The target is an HPt domain-containing protein from Alphaproteobacteria.

Target sequence: MISWRCREDSMMLELQDLVQRLEATGRQILETPTQLDLHRDLLQLIHQISVLARAPDLPLFLRSGAKDIETSAVRVARTLEAPASPDLAEIVREMQASLEALRSAIERGRA

Starting nanobody, numbered sequentially along the chain: DVQLVESGGGLVQPGGSLRLSCAASESDFIPFYSAWYRQGPGEQRELVAVIWPFGNIDYADSVKGRFTISRDNAKNMVYLLMSNLRPEDTAVYYCNRNWDGPWGQGTQVTVSS

Here is the predicted structure of the unmutated complex.
């Protein structure tokens, strides 16, 4: 039996919120990759997730998952800087797979 | 009905090595990540190693430098190479590749003189 007990519930809520916002941003990029503010919004989320990826109070799996998401989100941000990259959709979907895995772990660990 | 099957465990002396393997029962199983957990006598299951789809790898501090997680995506396999084994590594080792399942039956590793 695996369960996640975070020392502070606010940190777990923050992680859940960031995962949801990154998922939403990923969907927006897939729908309208040229929409204004997407790159800026993504960079702000990357900063926030990077803090949690280095938080010693998060269990190792969750920190590792946050670090993986940070890495994949940086790839999405870099791809958005380049004109019309053919790989953008694949890179975004890869980030979304990592987000789904982490969301599921957070939800199961709190039960 | 996908199942994960761990193998490669056994009895080994301190300082020895073992390579654990994890196979899926279905060839079209698509994992979110690959992880090894272990559970010693009277202990909770703990993460040992994880590898993410893009190659990010993390280890528990207790095994860093001694254990190596790897995978073969073509064969849908994940491995744990354990080196310089210690008595405290004695545990049942479990493979996990998607959070909600499946879990395998585990493979026993016993490190004893």
């Amino acid at each position: 039996m695996i369960s996640w007990r975070c020392r502070e519930d606010s940190m777990m809520l923050e992680l859940q919120d960031l995962v949801q916002r990154l998922e939403a941003t990923g969907r927006q990029i897939l729908e309208t990759p040229t929409q204004l503010d997407l790159h800026r919004d993504l960079l702000q989320l990357i900063h926030q997730i990077s803090v949690l990826a280095r938080a010693p109070d998060l269990p190792l799996f969750l920190r590792s998952g946050a670090k993986d998401i940070e890495t994949s989100a940086v790839r999405v941000a870099r791809t958005l800087e380049a004109p019309a990259s053919p790989d953008l959709a694949e890179i975004v979907r890869e980030m979304q797979a990592s987000l789904e895995a982490l969301r599921s772990a957070i939800e199961r660990g709190r039960a | 009905d996908v199942q994960l099957v761990e193998s490669g465990g056994g009895l080994v002396q301190p300082g020895g090595s073992l390579r654990l393997s994890c196979a899926a029962s279905e060839s079209d199983f698509i994992p979110f990540y690959s992880a090894w957990y272990r559970q010693g006598p009277g202990e909770q299951r703990e993460l040992v190693a994880v590898i993410w789809p893009f190659g990010n790898i993390d280890y528990a501090d207790s095994v860093k430098g001694r254990f190596t997680i790897s995978r073969d995506n073509a064969k849908n396999m994940v491995y744990l190479l354990m080196s310089n084994l210690r008595p405290e590594d004695t545990a049942v080792y479990y493979c996990n590749r998607n959070w909600d399942g499946p879990w395998g039956q585990g493979t026993q590793v016993t490190v004893s003189s």

All structures and binding effects here are computed predictions, not measurements.

Step 1. Is the nanobody predicted to bind less well with Asp58 to Ile, in CDR2?

Result: Yes, far less well. Asp58 hydrogen-bonds to target Ser64 and forms a salt bridge with target Lys67. Isoleucine can do neither, which may explain why no reliable complex emerges. The starting sequence remains the working design.

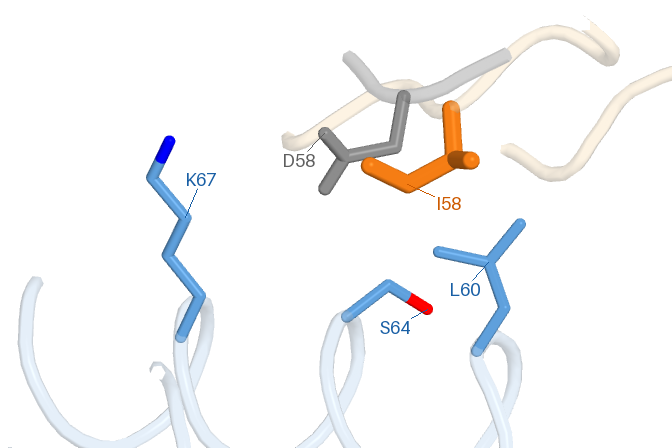
Asp58 to Ile near target Ser64 and Lys67, with the old side chain gray, the new one orange and the target blue. In every panel, a dashed line is a polar contact in that particular model; the text goes by what most predictions agree on, which may be fewer bonds.

Step 2. Give a verdict on Phe32 to Leu in CDR1 with Trp52 to Tyr in CDR2: tighter, looser or the same predicted binding?

Result: Much looser, so both are dropped. Phe32 rests against target Glu100 and Ala101, while Trp52 covers target Phe61, Ser64, Gly65 and Asp68 and hydrogen-bonds to that serine. Both replacements are smaller, and either could account for the uncertain placement.

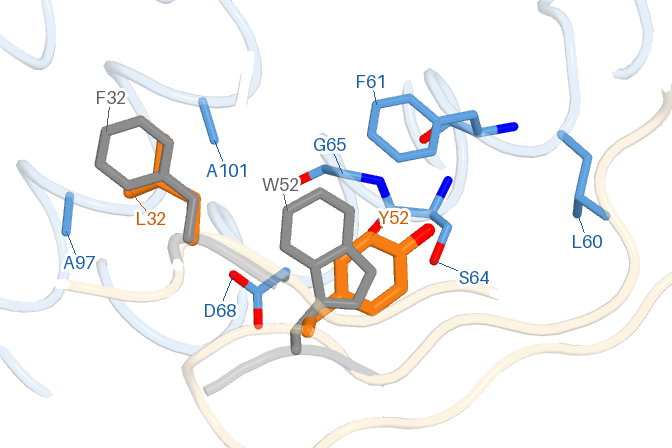
Phe32 to Leu and Trp52 to Tyr, laid onto the earlier pose, near target Phe61, Ser64 and Ala101.

Step 3. Is Asp58 to His a predicted help, a hindrance or neither?

Result: A major hindrance, and it is discarded. Histidine can hydrogen-bond, but it is bulkier and offers target Lys67 no negative charge. With no dependable pose, polarity alone seems insufficient here.

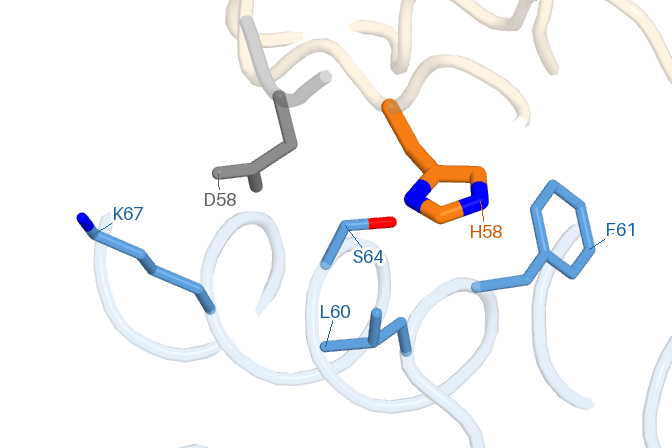
Asp58 to His near target Ser64 and Lys67.

Step 4. Does Asp58 to Glu with Tyr59 to Lys, both in CDR2, improve modelled binding, or is it a liability?

Result: It is a serious liability, and Asp58 and Tyr59 stay. The nanobody finds no convincing position. Glutamate keeps the charge but may overreach target Ser64. Tyr59 only grazes target Leu60, yet its replacement could also be responsible.

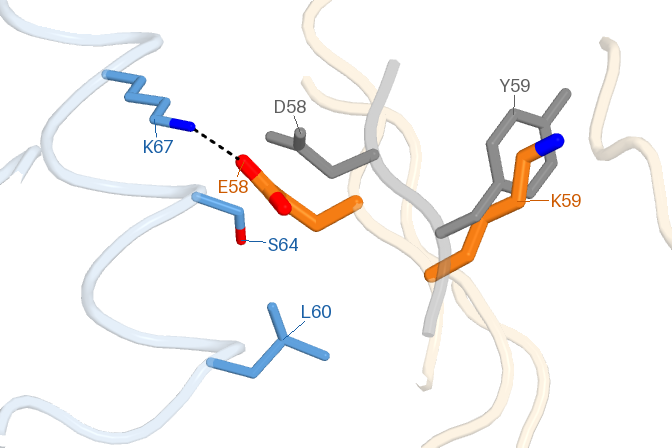
Asp58 to Glu and Tyr59 to Lys near target Leu60, Ser64 and Lys67.

Step 5. Claim: Asp100 to Tyr, in CDR3, gives a better predicted binder than the working design. Agree or disagree?

Result: Disagree; it is about equal and is not kept. Tyrosine gives up the salt bridge with target Arg108 and finds no lasting partner, while binder Phe32 leaves target Glu100. That salt bridge appears dispensable.

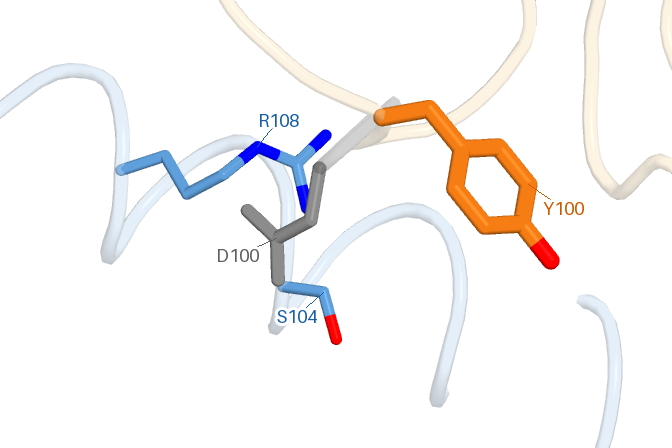
Asp100 to Tyr near target Ser104 and Arg108.

Step 6. Is the Asn56 to Lys variant, in CDR2, expected to bind less well than the working design?

Result: Yes, far less well, so Asn56 stays. It lightly contacts target Ser64, Lys67 and Asp68. Lysine might pair with that aspartate, but its length and repulsion from target Lys67 may explain the lack of a credible pose.

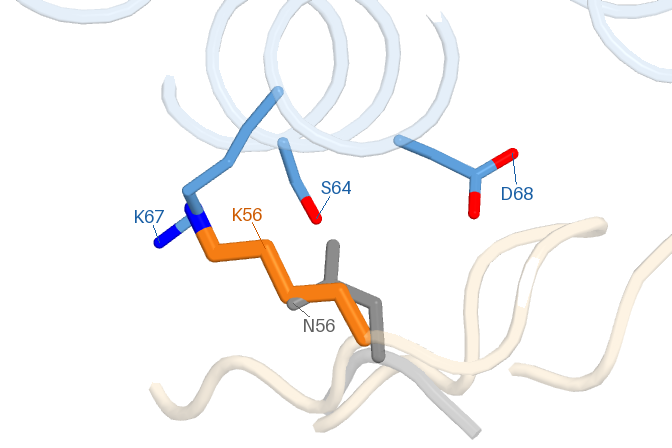
Asn56 to Lys, laid onto the earlier pose, near target Ser64, Lys67 and Asp68.

Step 7. What is the predicted verdict on Tyr59 to Met with Asp100 to Tyr: tighter, looser or the same?

Result: Much looser, with no reliable complex, and the pair is dropped. The Asp100 mutation is neutral alone, which points to Met59 or the combination. Tyr59's faint contact with target Leu60 explains little; perhaps its ring supports the nanobody's own structure.

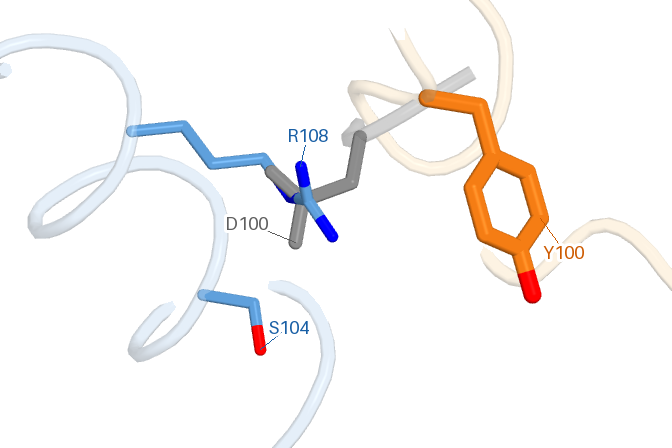
Asp100 to Tyr near target Ser104 and Arg108.

Step 8. Would Pro53 to Leu, in CDR2, help modelled binding, hinder it or do neither?

Result: It hinders greatly, so Pro53 stays. Proline only brushes target Asp68, but its ring restricts the backbone and may hold neighbouring binder Trp52 in place. With leucine, the placement becomes uncertain.

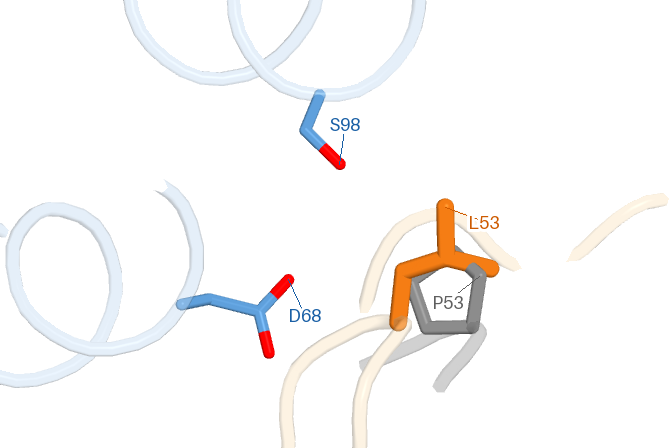
Pro53 to Leu near target Asp68 and Ser98.

Step 9. Is Trp52 to His a predicted improvement or a liability?

Result: A severe liability, and it is discarded. Histidine retains a ring nitrogen for hydrogen bonding, yet no dependable pose forms. Its small ring probably cannot span the target surface from Phe61 to Asp68.

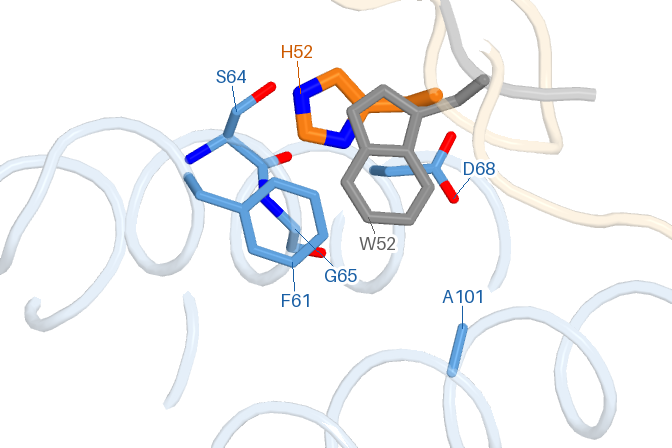
Trp52 to His, laid onto the earlier pose, near target Phe61, Ser64, Gly65 and Asp68.

Step 10. Claim: Tyr33 to Met in CDR1 with Asp100 to Ser improves predicted binding. Agree or disagree?

Result: Disagree; it is worse, and neither is kept. Tyr33 lies against target Phe61, whereas methionine just grazes target Ala101. Ser100 loses the salt bridge to target Arg108. The nanobody shifts, gaining backbone hydrogen bonds to target Asp68 but losing the packing of binder Phe32 and of binder Leu47 on target Leu60. Given step 5, the missing aromatic ring is the likelier cause, though it is not tested alone.

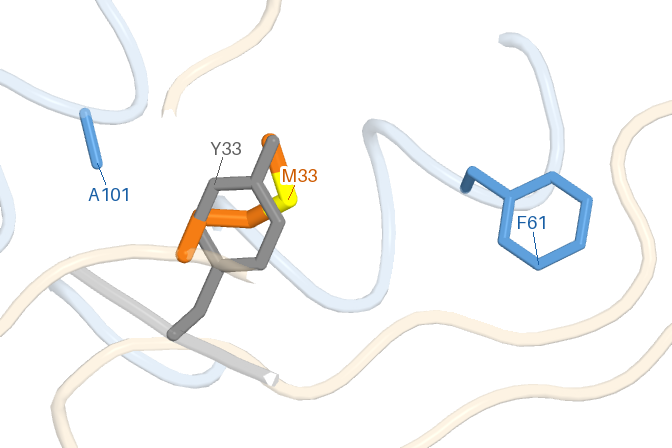
Tyr33 to Met near target Phe61 and Ala101.

Step 11. Does Trp52 to Phe weaken predicted binding relative to the working design?

Result: Yes, greatly, so Trp52 stays. Phenylalanine is aromatic but smaller, cannot hydrogen-bond to target Ser64, and yields no convincing complex. Together with histidine, it suggests that this site needs both tryptophan's breadth and its hydrogen-bond donor.

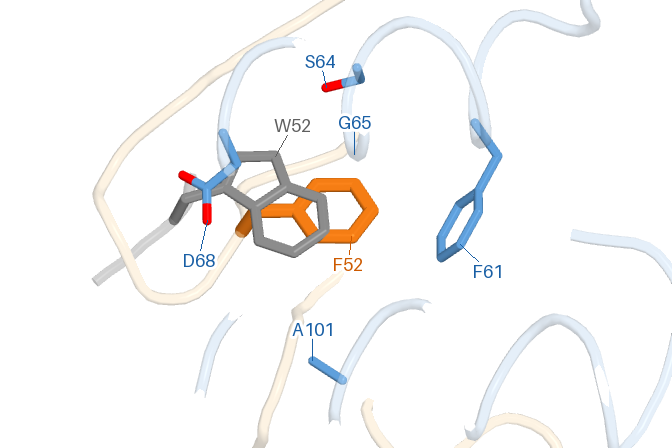
Trp52 to Phe near target Phe61, Ser64, Gly65 and Asp68.

Step 12. Give a verdict on Ile30 to Gly in CDR1 with Trp99 to Gly in CDR3: tighter, looser or the same in the model?

Result: Tighter, and both enter the working design. Position 30 has no stable target contact before or after. Trp99 lies along target Ser104, Ala105 and Arg108 and hydrogen-bonds to that serine's backbone; Gly99 instead makes a backbone hydrogen bond to target Arg110. Binder Phe32 and Asp100 also lose packing, so contacts do not readily explain the gain. Glycine may let either loop settle more comfortably.

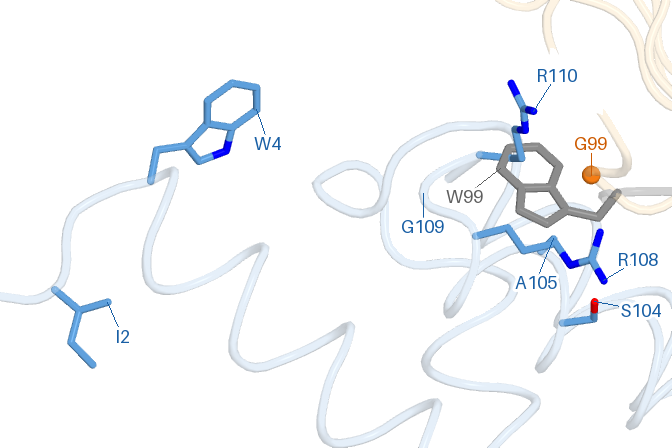
Trp99 to Gly near target Ser104, Ala105, Arg108 and Arg110.

Step 13. Is Val50 to Phe with Phe54 to Tyr, both in CDR2, a predicted help, a hindrance or neither?

Result: A major hindrance, and the pair is dropped. Val50 lightly contacts target Phe61 and Ser64, and Phe54 sits against target Glu94 and Ala97. Both mutations add bulk, and crowding at either could explain the unreliable pose.

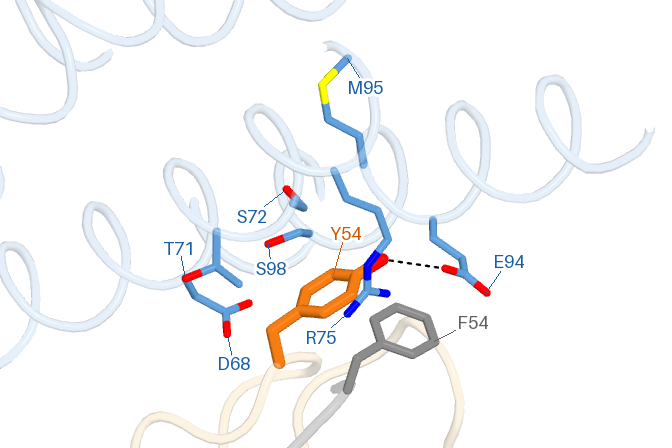
Phe54 to Tyr near target Asp68, Glu94 and Ser98.

Step 14. Does Gly101 to Val, in CDR3, improve expected binding, or is it a liability?

Result: Neither; it is about neutral, and Gly101 stays. Its backbone hydrogen bond to target Arg110 disappears, and valine makes no lasting contact. Binder Asn56 gains a hydrogen bond to the backbone of target Ser64, perhaps compensating.

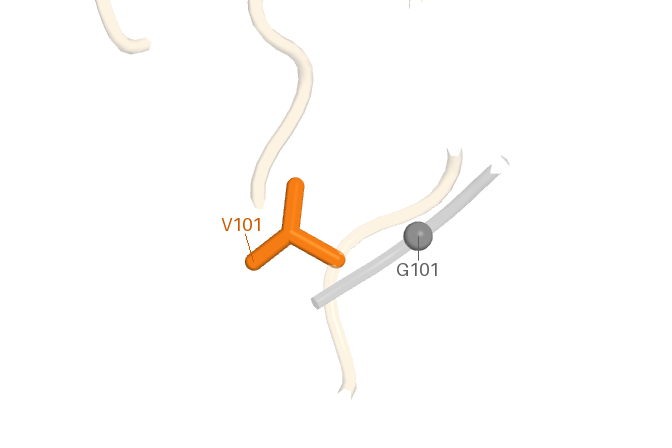
Gly101 to Val, with no target residue close enough to be drawn.

Step 15. Claim: Tyr33 to Val with Asp58 to Phe beats the working design in predicted binding. Agree or disagree?

Result: Disagree; it is worse, and neither is kept. Val33 still touches target Phe61 but trades target Ala105 for Ala101. Phe58 lies against target Ser64 and Lys67 without the hydrogen bond or salt bridge. Binder Val50 gains packing on target Phe61, but CDR3 loses polar links to target Arg108 and Arg110. Nonpolar contact seems a poor substitute, though the two mutations cannot be separated.

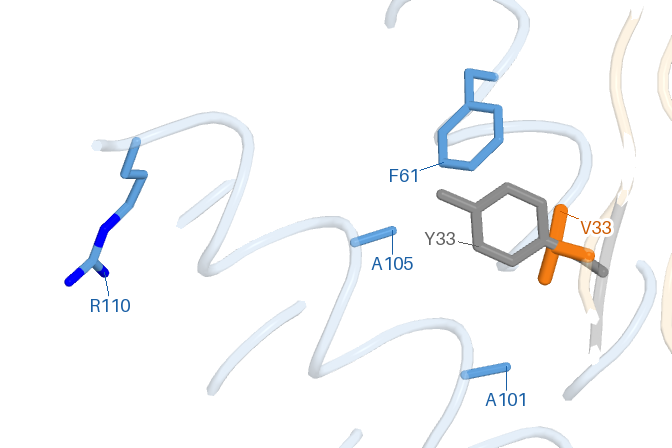
Tyr33 to Val near target Phe61, Ala101 and Ala105.

Step 16. Is the Phe54 to Ala variant predicted to bind less well than the working design?

Result: No, it is far better and becomes the working design. The ring's contacts with target Glu94 and Ala97 go, and the backbones of binder Ala54 and Gly55 hydrogen-bond to target Asp68. Binder Pro53 now nestles against target Ala97 and Ser98, although binder Gly99 releases target Arg110. Removing bulk probably lets CDR2 seat closely. Similar Asp68 bonds appear in step 10, so they alone may not explain the gain.

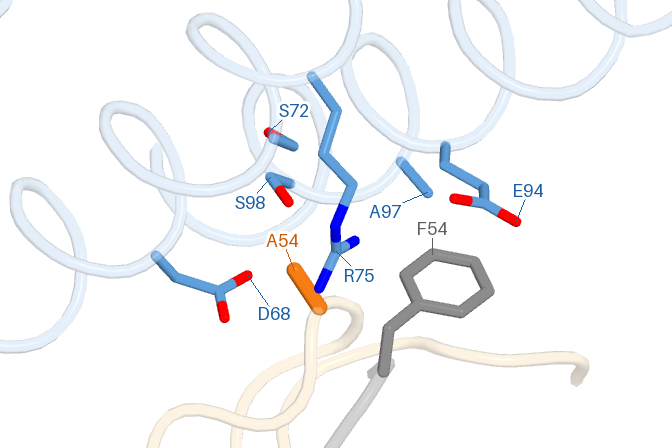
Phe54 to Ala near target Asp68, Glu94, Ala97 and Ser98.

Step 17. What is the predicted verdict on Trp52 to Leu with Asn98 to Trp in CDR3: tighter, looser or the same?

Result: Much looser, with no credible pose, so both are dropped. Trp52 by now also reaches target Ala101 and Leu102, a spread leucine is unlikely to cover. Asn98 makes backbone hydrogen bonds with target Ser104 and Arg108, which a bulky tryptophan might disturb. Either mutation could be responsible.

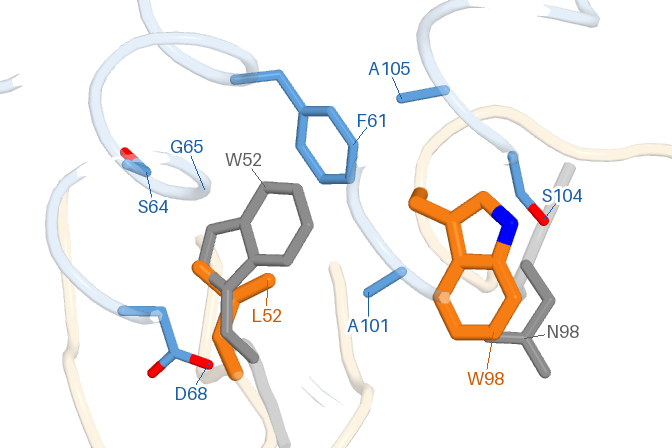
Trp52 to Leu and Asn98 to Trp near target Phe61, Ser64, Asp68 and Ser104.

The best design carries Ile30 to Gly, Phe54 to Ala and Trp99 to Gly. It has a confidently modelled interface and is predicted to bind far better than the start.

Final sequence: DVQLVESGGGLVQPGGSLRLSCAASESDFGPFYSAWYRQGPGEQRELVAVIWPAGNIDYADSVKGRFTISRDNAKNMVYLLMSNLRPEDTAVYYCNRNGDGPWGQGTQVTVSS

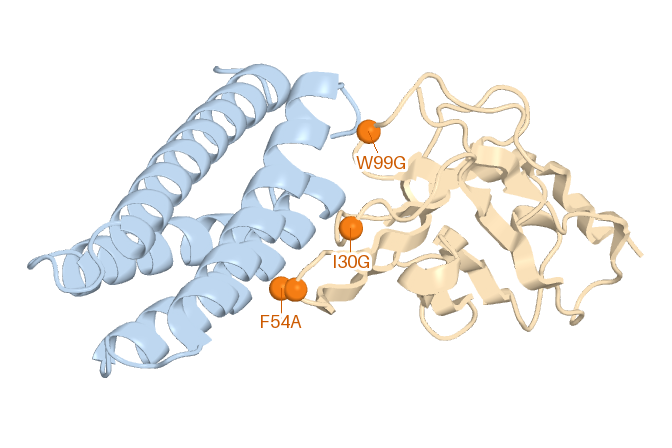
The final complex, with the target pale blue, the binder pale orange and the mutated side chains as orange spheres.

The predictions favor a binder centred on CDR2. Trp52 spreads across the target's helical surface and hydrogen-bonds to its Ser64, while binder Tyr33 and framework Leu47 cover target Phe61. Short polar side chains, Asn56 and Asp58, suit the target patch around Ser64, although Asp58's salt bridge is absent from the final model. Proline at binder position 53 and a small residue at 54 suit a close backbone approach to target Asp68.

CDR3 meets target Ser104, Arg108 and Arg110 largely through backbone hydrogen bonds, and binder positions 100 and 101 each tolerate the single mutation tried. Glycines at 30 and 99 are favored as a pair. The predictions argue against shrinking Trp52, replacing Pro53 or Asp58, putting lysine at 56 or keeping a bulky ring at 54, and, less directly, against giving up Tyr33 or Tyr59.